The target is the bacterial CRISPR-associated endoribonuclease Cas2.

Target sequence: MMVLVSYDVSTSSPGGDKRLRKVAKACRDLGQRVQFSVFEIEVDPAQWTALRQRLCDLIDPDIDSLRFYHLGAKWEARVEHVGAKPSLDLKGPLIF

Starting minibinder sequence: QSIIYKKIKKISKEIIKNAKPDEDSYKLYKRFKKRYKESGLSSDKYFKLFIQILFDLYFEWKNQ

Predicted structure:
């Protein structure tokens, strides 16, 4: 299965640099970096379940966020969001 | 920036327009990734914005 993982970890708060390094390492251990905060993760369902839980445990959900793009057949594609929702993104690229 | 938003949206619309009716999302992502590199955009922020726009258009398209 293929999942794009994007993250936004606040480094302006105490411990943010450490959380960022841990999130990046978790993604790097199982996938390929395509941007500073975006990884392509190709793993089996058991590995994904473990990675997802590890990432959720690493972030501070009040100020950090994760977004997972599940890639595959048209009917299986979905997006997950975990953690803080940035106020600017409420008006995001779909400003209608 | 509105210019960058328009460029991103245009490329994303072209990807969807040229997709096969049963195109899976991984193939669309690969085309996007190639087009993103060709566009000269390189920031983490714009890549993440691009992915979001592409998937929003993809879900609109697949629900028709």
């Amino acid at each position: 299965m293929m999942v794009l993982v994007s993250y936004d970890v606040s480094t302006s708060s105490p411990g943010g640099d450490k959380r960022l390094r841990k999130v990046a390492k978790a993604c790097r251990d199982l996938g390929q970096r395509v941007q500073f905060s975006v990884f392509e993760i190709e793993v089996d369902p058991a590995q994904w379940t473990a990675l997802r839980q590890r990432l959720c445990d690493l972030i501070d959900p009040d100020i950090d966020s994760l977004r997972f793009y599940h890639l595959g057949a048209k009917w299986e594609a979905r997006v997950e969001h975990v953690g803080a929702k940035p106020s600017l993104d409420l008006k995001g690229p779909l400003i209608f | 920036q509105s210019i960058i938003y328009k460029k991103i949206k245009k490329i994303s619309k072209e990807i969807i327009k040229n997709a096969k009716p049963d195109e899976d999302s991984y193939k669309l992502y690969k085309r996007f990734k190639k087009r993103y590199k060709e566009s000269g955009l390189s920031s983490d922020k714009y890549f993440k914005l691009f992915i979001q726009i592409l998937f929003d258009l993809y879900f609109e398209w697949k629900n028709q």

Every structure here is a computed model, and every increase, decrease or lack of change in affinity is an estimate rather than a measurement.

## Round 1

In binder helix 3, I51 packs against target L4 and Y69, while D56 has no steady partner. What do I51L and D56K do?

Prediction: Predicted affinity increases, and the variant becomes the incumbent. L51 keeps the same hydrophobic partners. K56 lies against target L90 and L94 and hydrogen-bonds to the L90 backbone. Lysine's long, amine-tipped chain plausibly suits this loop, though either edit could contribute.

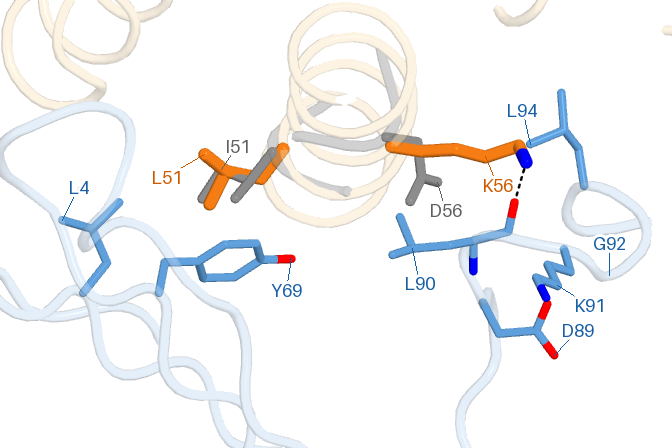
I51L and D56K near target L4, Y69, L90 and L94, with old side chains gray, new ones orange and target residues blue. In every panel, a dashed line is a polar contact in that particular model; the text counts only contacts that most of the models share.

## Round 2

Binder K9, in helix 1, grazes target L94. In helix 3, Q52 packs on target R67 and L88, and K62 rests on target K74 and hydrogen-bonds to its backbone. How does the design respond to K9I, Q52R and K62L?

Prediction: The modelled affinity increases, so all three edits carry forward. I9 packs on target L94 and F96, and binder K6 also reaches F96. R52 contacts target R67, P86 and L90 and hydrogen-bonds to the L88 backbone. L62 keeps only the packing on K74. Wider coverage of the target's hydrophobic tail may outweigh the like charges of R52 and R67, but no edit is isolated.

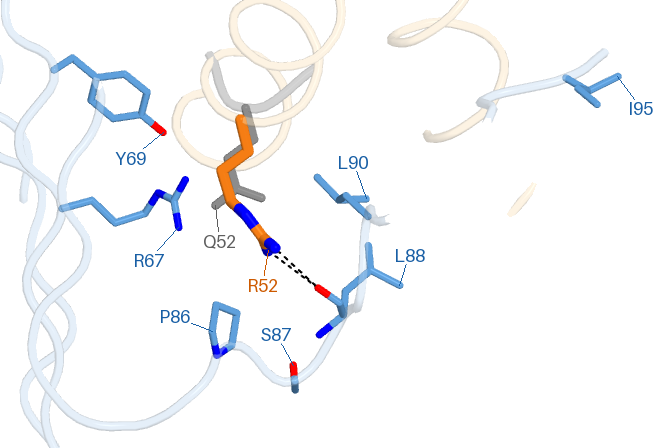
Q52R beside target R67, P86, L88 and L90.

## Round 3

Binder L51 covers target L4 and Y69, and F55, one turn along, covers Y69, L71 and V79. What follows from L51E and F55T?

Prediction: Expected affinity decreases sharply, and the incumbent stays. The variant has no reliable docked position. A charge and a short polar side chain probably make poor partners for this largely hydrophobic patch.

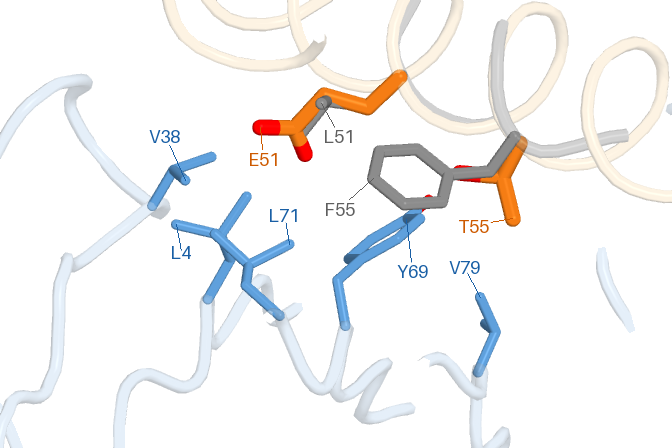
F55T and L51E overlaid on the incumbent's pose, near target L4, Y69, L71 and V79.

## Round 4

Binder Q1, at the chain's start, and I15 and N18, in helix 1, make no lasting target contact. What is the effect of Q1M, I15S and N18E?

Prediction: There is a large decrease in predicted affinity, and the edits are dropped. The new residues also lack partners, yet binder K6 and I9 lose target F96, and R52 loses L90. Direct contacts at the edited sites cannot explain this; serine at 15 might weaken the binder's own fold.

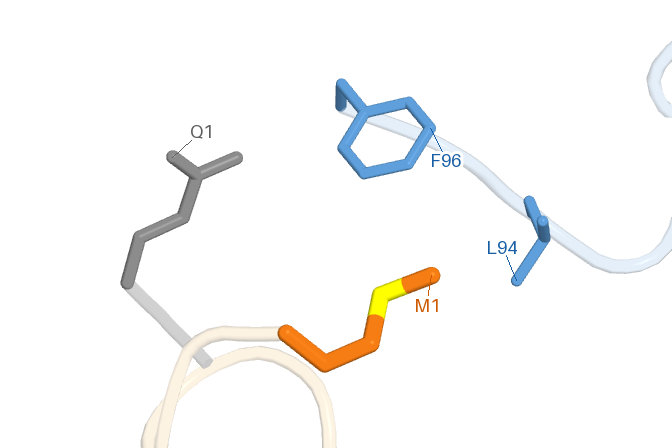
Q1M near target L94 and F96, with the earlier binder superimposed.

## Round 5

Binder Y5, in helix 1, packs on target L88 and L90. In helix 3, D44 hydrogen-bonds to the target's F36 backbone and to S37, while F47 contacts V34, Q35 and V38. How do Y5V, D44T and F47H fare?

Prediction: Computed affinity decreases steeply, leaving the incumbent in place. No dependable pose emerges. Likely causes include less hydrophobic coverage at 5 and 47 and the loss of aspartate's hydrogen-bond acceptors, but their shares are unknown.

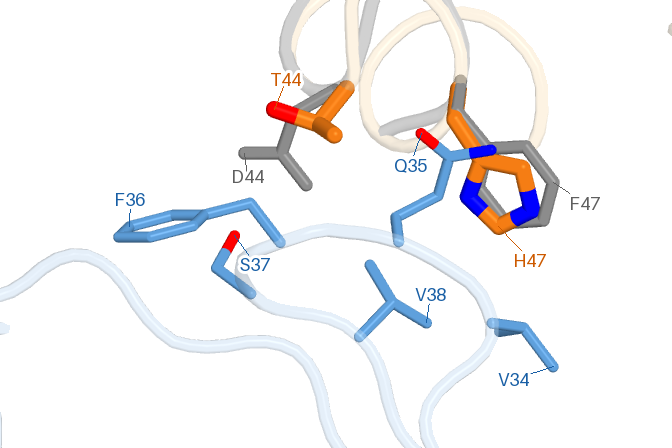
D44T and F47H overlaid on the incumbent's pose, along target V34 to V38.

## Round 6

Binder S25, in helix 2, touches target L71 and hydrogen-bonds to the G72 backbone. Loop residue S42 brushes target Q35, and R52 spans R67, P86, L88 and L90. What happens with S25L, S42E and R52E?

Prediction: The incumbent holds, as predicted affinity decreases greatly. E52 forms a salt bridge with target R67 and a hydrogen bond to S87, but gives up P86 and L90. L25 packs on target L71 and A77 without the G72 bonds, and E42 has no partner. Binder P21 and K56 also lose hydrogen bonds to the target backbone. The new charge pairing apparently cannot offset these losses.

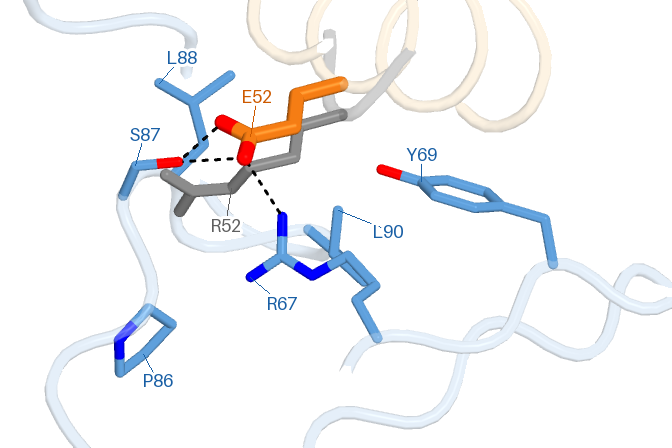
R52E among target R67, P86, S87, L88 and L90.

## Round 7

Binder A19 sits in a loop without steady target contact, and I53, in helix 3, packs on target L90. Where do A19I and I53V take the design?

Prediction: Modelled affinity decreases by a wide margin, and the variant is set aside. Neither new residue holds a contact. Binder P21 loses its bond to target K74, and D44 its packing on S37. Valine may be too short to reach the target's tail, although both edits remain suspects.

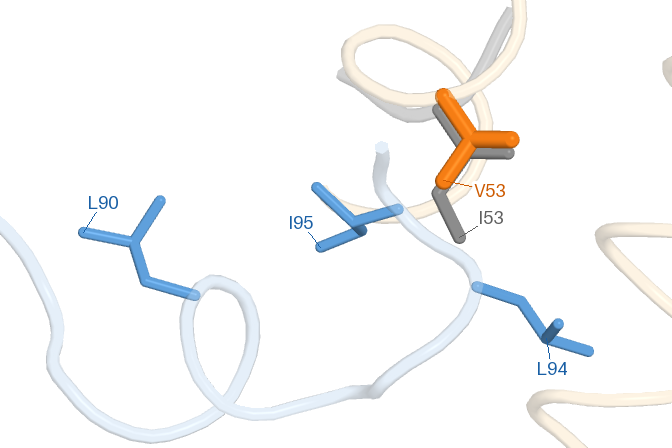
I53V near target L90, L94 and I95.

## Round 8

Binder Y29, in helix 2, packs on target L4, E40 and L71 and hydrogen-bonds to E40. Y5 and R52 both contact the target's L88 to L90 stretch. What comes of Y5F, Y29E and R52M?

Prediction: A large decrease in expected affinity leaves the incumbent unchanged. The model cannot place this binder with confidence. Glutamate at 29 would remove an aromatic surface and face the like charge of target E40, a plausible liability. The lost hydroxyl at 5 and guanidinium at 52 could matter too.

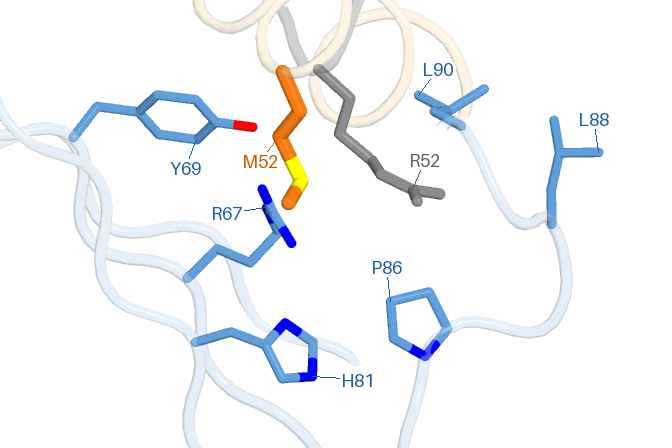
R52M overlaid on the incumbent's pose, near target R67, P86, L88 and L90.

## Round 9

Binder K6 rests on target F96, and Y29 lies across L4, E40 and L71. What do K6Y and Y29R bring?

Prediction: Predicted affinity decreases markedly, and neither edit is kept. The binding pose is uncertain. Arginine could in principle pair with target E40, but variants with either charge at 29 have now fared poorly. This suggests the ring's fit on the two leucines matters, though K6Y may share the blame.

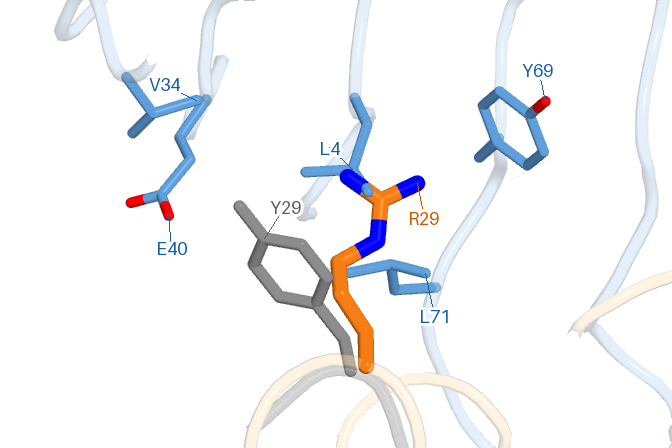
Y29R overlaid on the incumbent's pose, near target L4, E40 and L71.

## Round 10

Binder S25 hydrogen-bonds to target G72. In helix 3, Y58 skims target K74 and A77, and L62 packs on K74. How do S25T, Y58F and L62T play out?

Prediction: Computed affinity decreases heavily, so the incumbent remains. The binder shifts, and neither threonine finds a steady partner. F58 packs on target W75 and A77, and binder Y36 and L41 engage Q35, but contacts with F96 disappear. Both threonine here and leucine earlier lose the G72 bonds, hinting that serine's small size suits position 25.

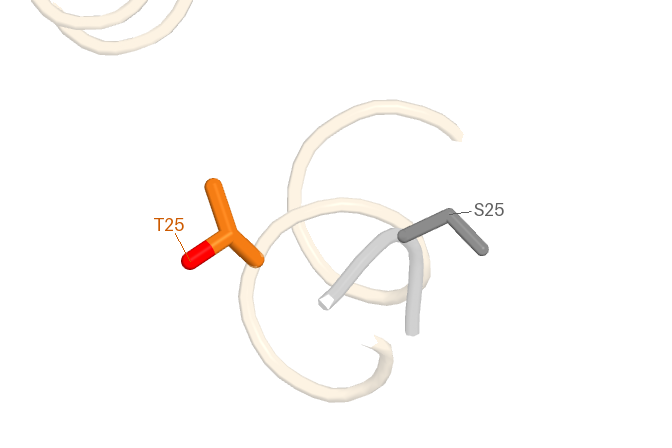
S25T with the earlier binder superimposed and no target residue close enough to draw.

## Round 11

Binder K48, in helix 3, hydrogen-bonds to target S37 and the Y7 backbone and packs on V38. R52 bonds to the target's L88 backbone, and F59 covers A77, R78 and V79. What results from K48R, R52L and F59Y?

Prediction: Predicted affinity decreases, though less drastically, and the edits are discarded. R48 keeps S37 and V38 but loses Y7. L52 contacts target R67, L88 and L90 and bonds to Y69 through its backbone, giving up P86 and the L88 bond. Y59 adds hydrogen bonds to the backbone of target A77 to V79. The bonds lost at 48 and 52 may be worth more than those gained.

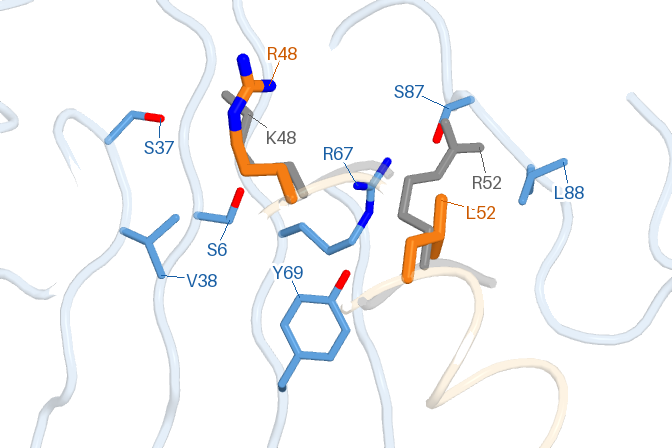
R52L and K48R near target S37, V38, R67, Y69 and L88.

## Round 12

Binder K6 packs on target F96. Loop residue D22 only grazes target K74, as does Y58, which also brushes A77. What is the outcome of K6L, D22H and Y58F?

Prediction: The incumbent survives, with a steep decrease in the variant's modelled affinity. The pose moves, none of the new residues keeps a contact, and binder I9 and R52 lose target F96 and L90, respectively. Both variants containing Y58F shift, so the tyrosine hydroxyl may help position the binder, but this edit is never tested alone.

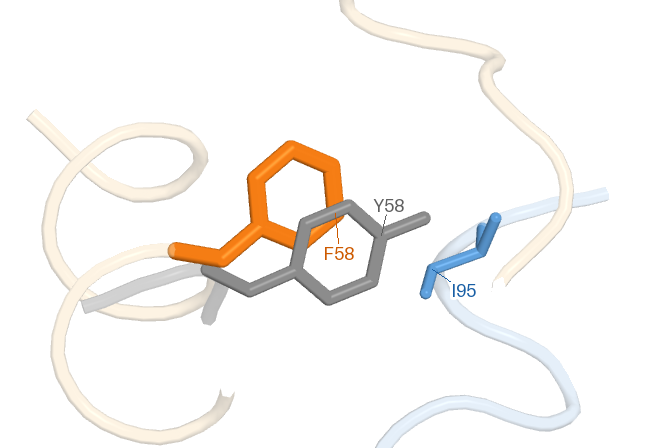
Y58F near target I95, with the earlier binder superimposed.

## Round 13

Binder K13, in helix 1, lightly touches target L94 and F96, while Y26, in helix 2, packs on M2 and L71. What do K13L and Y26E change?

Prediction: Expected affinity decreases strongly, and the incumbent stands. L13 has no steady partner, and E26 only skims target M2, L71 and G72. Binder K6, P21 and R52 also lose contacts. Replacing a ring with a carboxylate probably leaves M2 and L71 poorly covered, though K13L may contribute.

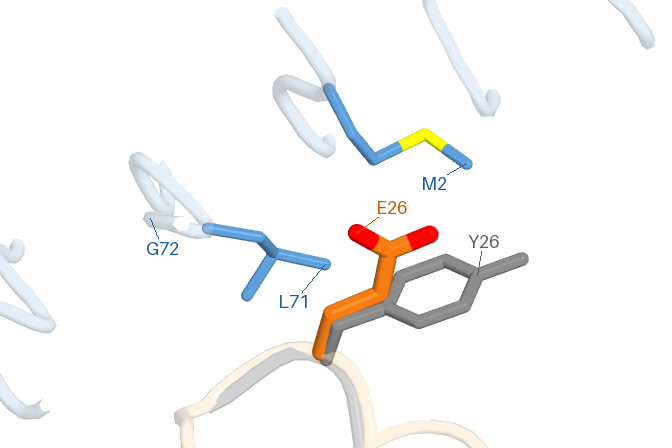
Y26E beside target M2, L71 and G72.

## Round 14

Binder E23, in a loop, just reaches target K74, and L49, in helix 3, just reaches L88. What is the result of E23A and L49M?

Prediction: Predicted affinity is essentially unchanged, and the incumbent is retained. A23 still grazes K74, while M49 has no lasting contact. Both positions seem peripheral. Binder K6 and I9 lose target F96 with little apparent cost, so that contact alone is unlikely to explain the earlier decreases.

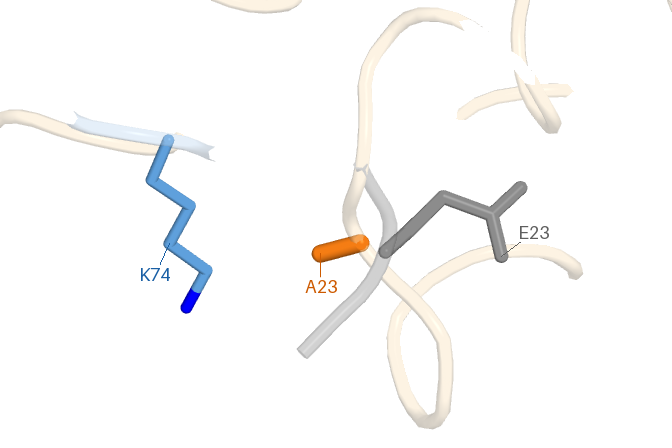
E23A next to target K74.

## Round 15

Binder A19 and helix 2 residue F32 have no steady target partners, and Y36, also in helix 2, brushes target Q35. What do A19I, F32A and Y36F do together?

Prediction: Computed affinity increases, making this the new incumbent. None of the new residues holds a target contact. Binder D44 gains a backbone hydrogen bond to target Q35, while P21, F47 and F55 lose K74, V34 and V79, respectively. The contacts offer no clear explanation; repacking within the binder is possible. A19I is tolerated here, which makes I53V the likelier cause in round 7.

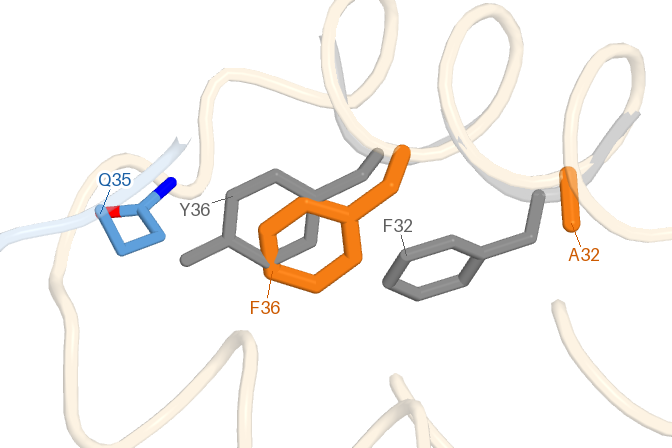
Y36F and F32A near target Q35.

## Round 16

Binder L51 packs on target L4 and Y69, and I53 now rests on L94. How does the design fare with L51F and I53H?

Prediction: Predicted affinity decreases substantially, and the incumbent is kept. The pose shifts, with F51 only grazing Y69 and H53 lacking a partner. Binder K6 and I9 lose their hold on the target's tail. Phenylalanine may be too bulky for 51, and histidine too polar for 53.

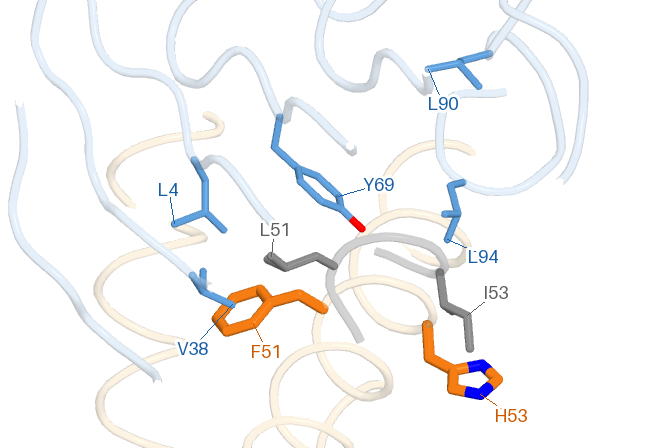
L51F and I53H near target L4, Y69, L90 and L94.

## What the predictions favor

The best design is the round 15 incumbent, carrying K9I, A19I, F32A, Y36F, I51L, Q52R, D56K and K62L. Its modelled interface is confident, and its predicted affinity shows a large increase over the start.

Final sequence: QSIIYKKIIKISKEIIKNIKPDEDSYKLYKRAKKRFKESGLSSDKYFKLFLRILFKLYFEWLNQ

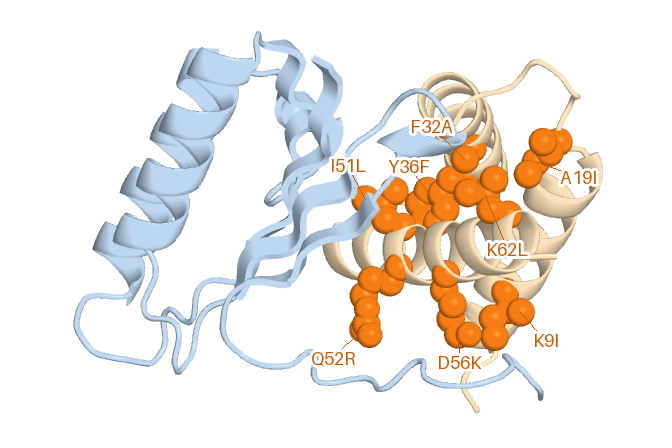
The final complex, with the target pale blue, the binder pale orange and side chains that differ from the start as orange spheres.

Because edits always come in groups, preferences at single positions are inferences. The predictions favor hydrophobic coverage of the target's strands: aromatic binder residues at 26, 29 and 55 and leucine at 51 over target M2, L4, Y69 and L71. Binder F47 extends this to target V38, and F59 to A77 through V79.

Around that core, the models favor precise polar contacts: binder S25 to target G72, D44 to Q35 through S37, and K48 to Y7 and S37. Binder Y29, K30 and K33 all engage target E40. The target's tail, from P86 onward, appears to suit long or hydrophobic side chains, supplied by binder Y5, I9, R52, I53, K56 and L57.

The predictions argue against charges at binder positions 26, 29 and 51, larger residues at 25 and 51, and shorter or more polar ones at 47, 53 and 55. They also caution against trading R52's reach for a salt bridge, or assuming that a residue without target contacts is free to change.